The target was tail protein X from Akkermansia, and the sequence used may represent one domain of it.

Target sequence: MPDTTGIIYTAKAGDTWDRLAFNAWTDEGLMHLLIAANPDLASIVVFEGGEKVLIPDIEEPQHTESLPPWRKGE

The binder was a helical minibinder of 88 residues.

Starting design: SLLRLRLRRESERMFEDFVARVEEILKDVPPAFRDLIIGAGERALGRVIDAIDDPSVSEDELRRRVRLLRQDFNNLVESAELMAAANN

Co-folded model of the target and the binder:
């Protein structure tokens, strides 16, 4: 199954999309990737617990490094 | 510094535009959806404002963070669009 690789996380009561994205990738702004990977859950605001959430493998998030990108070149 | 003041005002303007976009996208769904999205944007803005107010953070790093904040708001708008579609 291409593009479905990742981890299945069982939600806990009180989880929210922003917290899940932060826990997965240290970036709340990537919750759109979680929601897109779980369209059957997109109408949830606060999880009740027990939902199976696919956390997809993604390319490196934009906030993964503190070094300035101006050091170009390899 | 004048750069830090400019970056703060730019970041705050970007946030205001972001809020307006989210409120329009989610106007017909329960308010909890927009509260979640706008809350995430508020926290993202707050982290950038904290960095601007921290004199140990370099100007190059501040420019990078403001650029990425714009991307964060655009991604959060996409989240709002996905939520609106799911409640259609």
């Amino acid at each position: 199954m291409p593009d479905t690789t990742g981890i299945i996380y069982t939600a806990k009561a009180g989880d929210t999309w922003d917290r899940l994205a932060f826990n997965a990738w240290t970036d709340e702004g990537l919750m759109h990737l979680l929601i897109a990977a779980n369209p059957d859950l997109a109408s949830i605001v606060v999880f009740e617990g027990g939902e199976k959430v696919l956390i997809p493998d993604i390319e490196e998030p934009q906030h993964t490094e503190s070094l300035p990108p101006w050091r170009k070149g390899e | 510094s004048l750069l830090r003041l400019r970056l703060r005002r730019e970041s705050e303007r970007m946030f205001e535009d972001f809020v307006a976009r989210v409120e329009e996208i989610l106007k017909d769904v329960p308010p909890a959806f927009r509260d979640l999205i706008i809350g995430a944007g508020e926290r993202a803005l707050g982290r950038v404002i904290d960095a601007i107010d921290d004199p140990s953070v370099s100007e190059d790093e501040l420019r990078r963070r403001v650029r990425l904040l714009r991307q964060d708001f655009n991604n959060l708008v996409e989240s709002a669009e996905l939520m609106a579609a799911a409640n259609n």

The site on the target combined helical residues, including W17, D18, M31, H32, I35 and A36, with loop residues such as T16, D27 to G29 and S43 to V45. In the starting design, the binder's second and third helices lay across this surface, with R43 and R47 forming salt bridges to acidic target side chains. All structures were computed, and every effect described here came from a model's assessment of the predicted interface, not from measurement. Each mutant carried one swap and was compared with the current lead, initially the starting design.

The L82M swap in the binder's third helix left predicted binding about the same. Methionine packed against target H32, I35 and A36 just as leucine had, although the neighbouring binder residue M83 lost contact with target I35. Either nonpolar side chain seemed able to cover this patch, and leucine was retained.

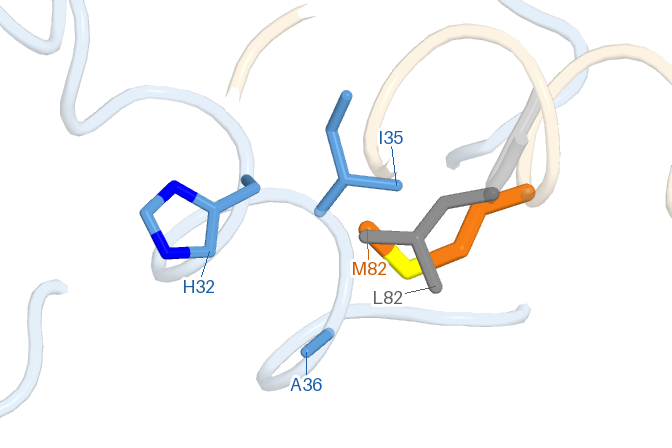
L82M is shown with target H32, I35 and A36, with the old side chain in gray, the new one in orange and target residues in blue. These views use one predicted model apiece and draw its polar contacts as dashes; the text goes by what most predictions agree on, which may be fewer bonds.

A44L, in the second helix, was predicted to boost binding greatly. Alanine had made no steady contact, whereas leucine just reached target D27, E28 and G29, and binder D72 now rested against target G29. Such light contacts only partly explained so large an effect, but the longer nonpolar side chain may have filled space beside the loop. This mutant became the current lead.

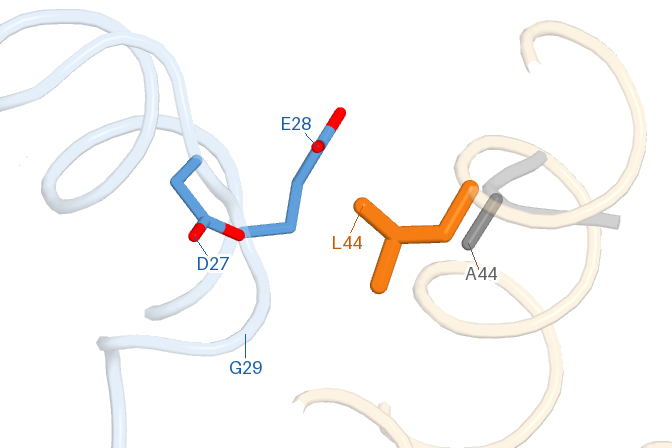
A44L is shown beside target D27, E28 and G29.

With L69D in the third helix, the design was far less likely to bind, by the model. Neither residue touched the target consistently, so the contacts offered no explanation. Aspartate is charged and forms helices poorly, and it may have disturbed the binder's own structure. The swap was discarded.

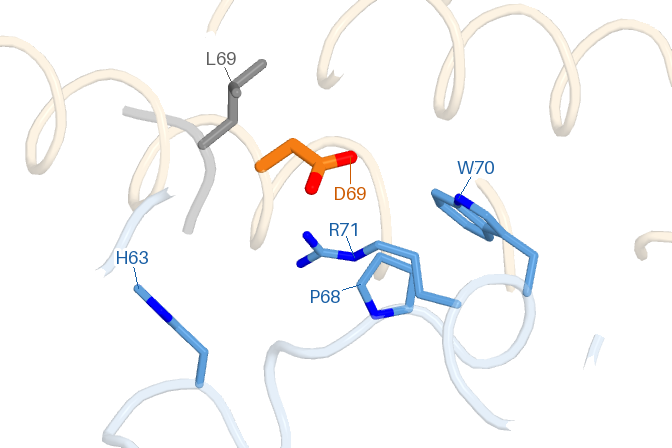
L69D is shown with target H63, P68, W70 and R71.

Predicted binding was essentially unchanged by F33N in the second helix. Phenylalanine had lain against target S43 and V45, while asparagine kept only the V45 contact, and binder M83 lost its packing on target W17. A large hydrophobic ring appeared dispensable here, but the current lead stayed as it was.

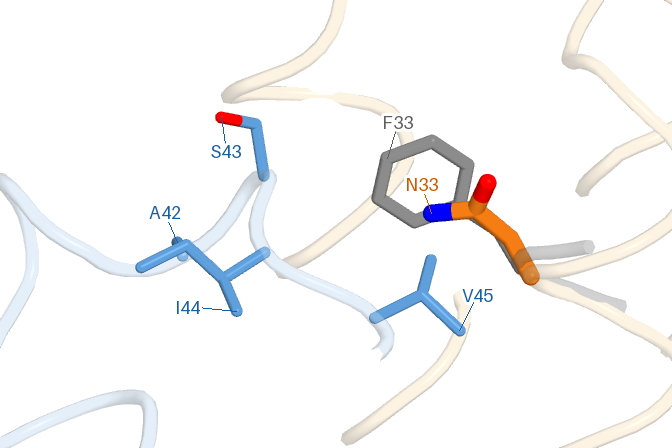
F33N is shown next to target A42, S43, I44 and V45.

E61T, early in the third helix, made no appreciable difference to predicted binding. Neither glutamate nor threonine made steady contact with the target, consistent with little role for this negative charge at the interface. The swap was not kept.

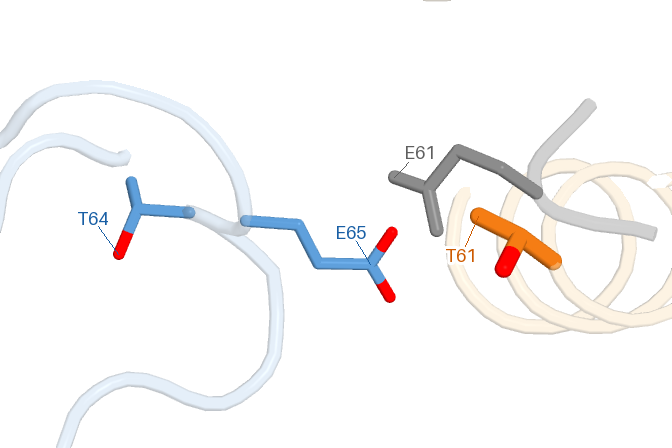
E61T is shown with target T64 and E65.

The second-helix swap R43Y was predicted to diminish binding severely. Arginine had formed salt bridges with target D18 and E28, whereas the uncharged tyrosine packed on target G29. The binder shifted on the target, and its R47 also lost a salt bridge to E28. Binder L36 traded target T16 and V45 for W17, while binder A40 and L44 gained packing on target M31 and G29, respectively. The new packing apparently could not replace the charge pairing that had positioned the helix, so arginine stayed.

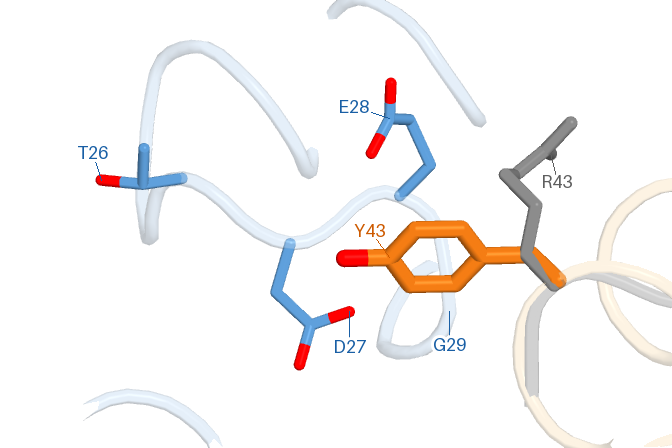
R43Y is shown with target T26, D27, E28 and G29, with the old binder superimposed on the new pose.

By the model, S79V in the third helix made the design much less likely to bind. Serine had packed on target M31 and H32 and formed a hydrogen bond with the H32 backbone. Valine kept the packing and reached target I35, but had no hydroxyl for that bond. Binder L82 also lost target A36, and binder M83 lost target I35. The missing bond, crowding by the branched side chain, or both may have been responsible, and the swap was dropped.

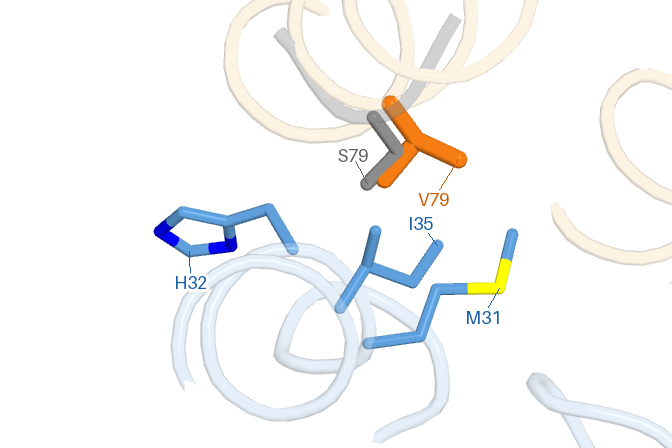
S79V is shown against target M31, H32 and I35.

L82G, one turn along the same helix, was predicted to diminish binding sharply. Glycine retained none of leucine's packing on target H32, I35 and A36, and its flexibility may also have weakened the helix. Together with the tolerated methionine, this suggested a need for nonpolar bulk at this position. Leucine was kept.

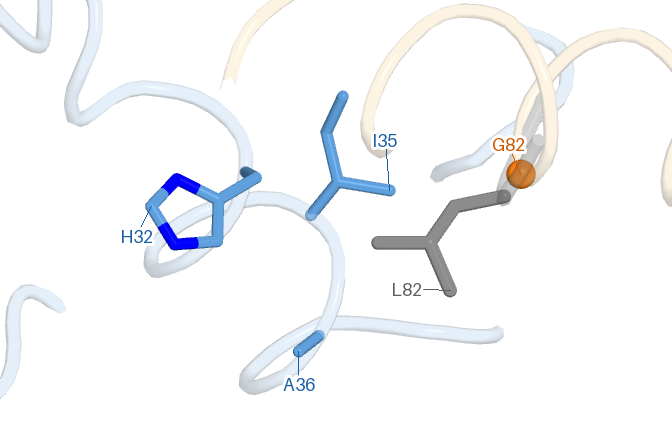
L82G is shown with target H32, I35 and A36.

The F33H mutant was more likely to bind, by the model. Histidine preserved phenylalanine's packing on target V45 and replaced the packing on target S43 with a hydrogen bond to its backbone. Asparagine had made no such bond, suggesting that the benefit came from a polar group with suitable reach and geometry. F33H joined A44L in the current lead.

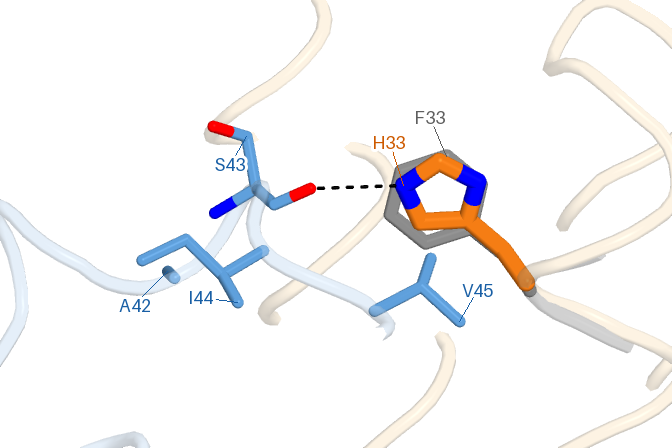
F33H is shown next to target A42, S43, I44 and V45.

N74E in the third helix had little or no effect on predicted binding. This position made no steady target contact before or after the swap, so the added charge presumably had no partner there to attract or repel. It was not carried forward.

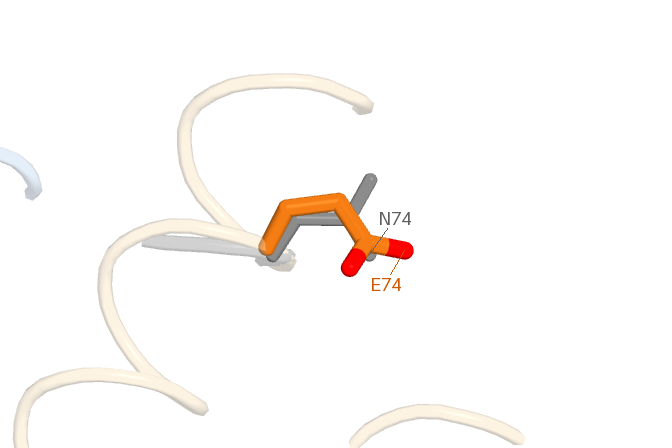
N74E is shown with no target residue near enough to be drawn.

After I37V in the second helix, the design was about as likely to bind as the current lead, by the model. Valine packed on target M31 as isoleucine had, suggesting that the extra carbon contributed little. Isoleucine remained.

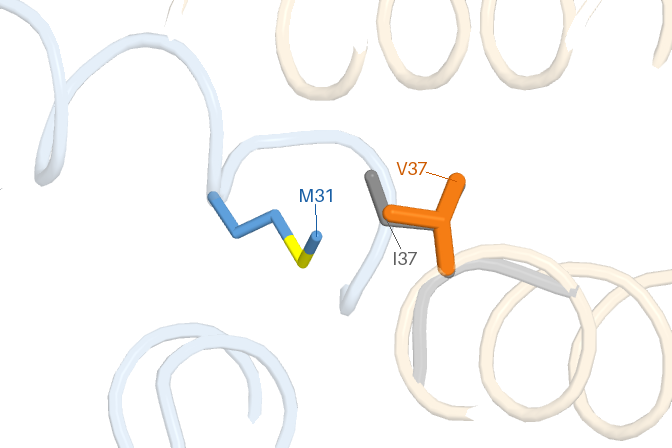
I37V is shown beside target M31.

L44Q was predicted to diminish binding greatly. Where leucine had brushed target D27, E28 and G29, glutamine formed a hydrogen bond to D27, and binder A40 lost its packing on target E28. The bond may not have repaid the cost of shielding a polar amide from water and giving up a nonpolar fit. The swap was discarded.

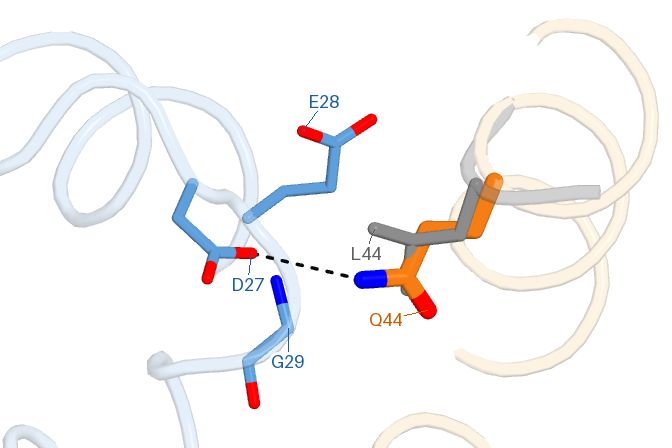
L44Q is shown beside target D27, E28 and G29.

L44E, at the same position, left the design far less likely to bind, by the model. Glutamate replaced leucine's light contacts with a negative charge close to target D27. Binder N75 gained a hydrogen bond to target H32, but binder L36, I37 and A40 lost packing on target T16, M31 and E28, respectively. Repulsion probably contributed, although the result with uncharged glutamine suggested that polarity itself was unwelcome. Leucine stayed.

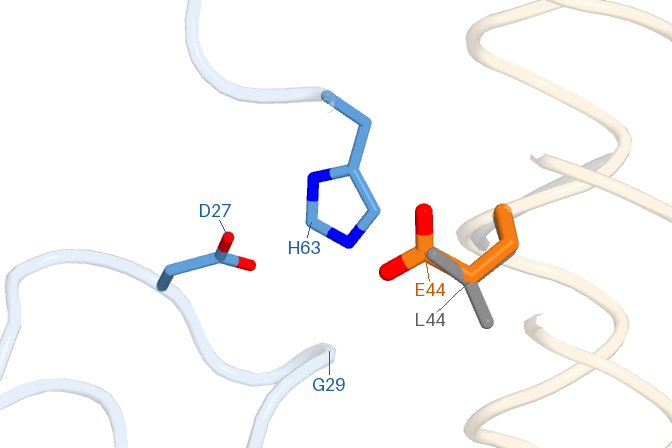
L44E is shown with target D27, G29 and H63, with the old binder superimposed on the new pose.

The swap L36V in the second helix was predicted to diminish binding. Leucine had packed on target T16, M31 and V45, whereas valine kept T16 and V45 but touched D18 instead of M31. Binder N87 gained contact with target S43. The shorter side chain probably filled this largely nonpolar space less well, and it was not adopted.

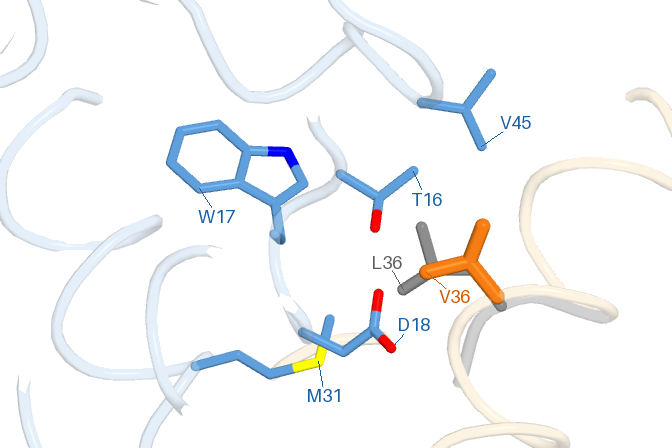
L36V is shown among target T16, W17, D18, M31 and V45.

L68Y in the third helix was predicted to boost binding. In the current lead, leucine had no steady target contact, while tyrosine both packed on target D27 and formed a hydrogen bond with it. Its long ring and terminal hydroxyl seemed well suited to reaching this acidic residue, and the gain came despite binder I37 losing contact with target M31. The swap was added to the current lead.

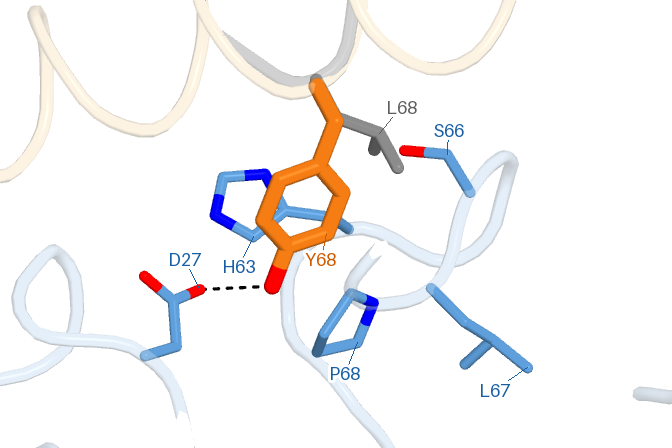
L68Y is shown with target D27, H63, S66, L67 and P68, with the old binder superimposed on the new pose.

Predicted binding held roughly steady with L5R in the first helix. Neither leucine nor arginine made steady contact with the target, which was engaged by the other helices. The swap was not retained.

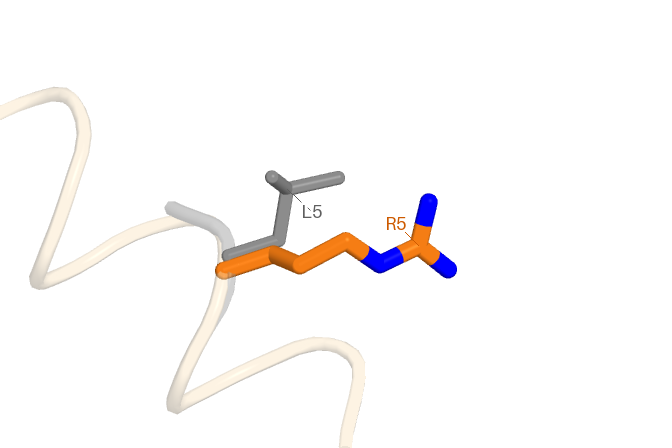
L5R is shown with no target residue within drawing range.

The best design overall combined F33H, A44L and L68Y. Its interface was modelled with confidence, and it was far more likely to bind than the starting design, by the model.

Final design: SLLRLRLRRESERMFEDFVARVEEILKDVPPAHRDLIIGAGERLLGRVIDAIDDPSVSEDELRRRVRYLRQDFNNLVESAELMAAANN

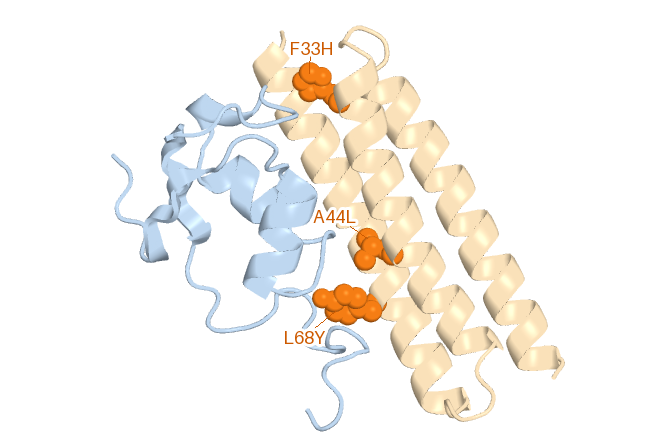
The final complex is shown with the target in pale blue, the binder in pale orange and the side chains that differ from the start as orange spheres.

The predictions favored a binder that matched both the acidic and the nonpolar parts of this site. On the acidic side, they favored arginine at binder position 43 pairing with target D18 and E28, accompanied by binder R47 on E28. Beside the target's D27 to G29 loop, they favored nonpolar leucine at position 44 and a tyrosine at 68 able to hydrogen bond with D27. On the nonpolar side, they favored leucine at binder position 36 against target T16, M31 and V45, and leucine or methionine at 82 over target H32, I35 and A36. Small, polar serine at binder position 79 and histidine at 33 were preferred for reaching the backbone of target H32 and S43, respectively. The swaps tried at binder positions 5, 37, 61 and 74 mattered little. The predictions argued against replacing the arginine at 43 with tyrosine, placing polar or acidic side chains at 44, shortening 36 or 82, putting valine at 79, or introducing aspartate at 69.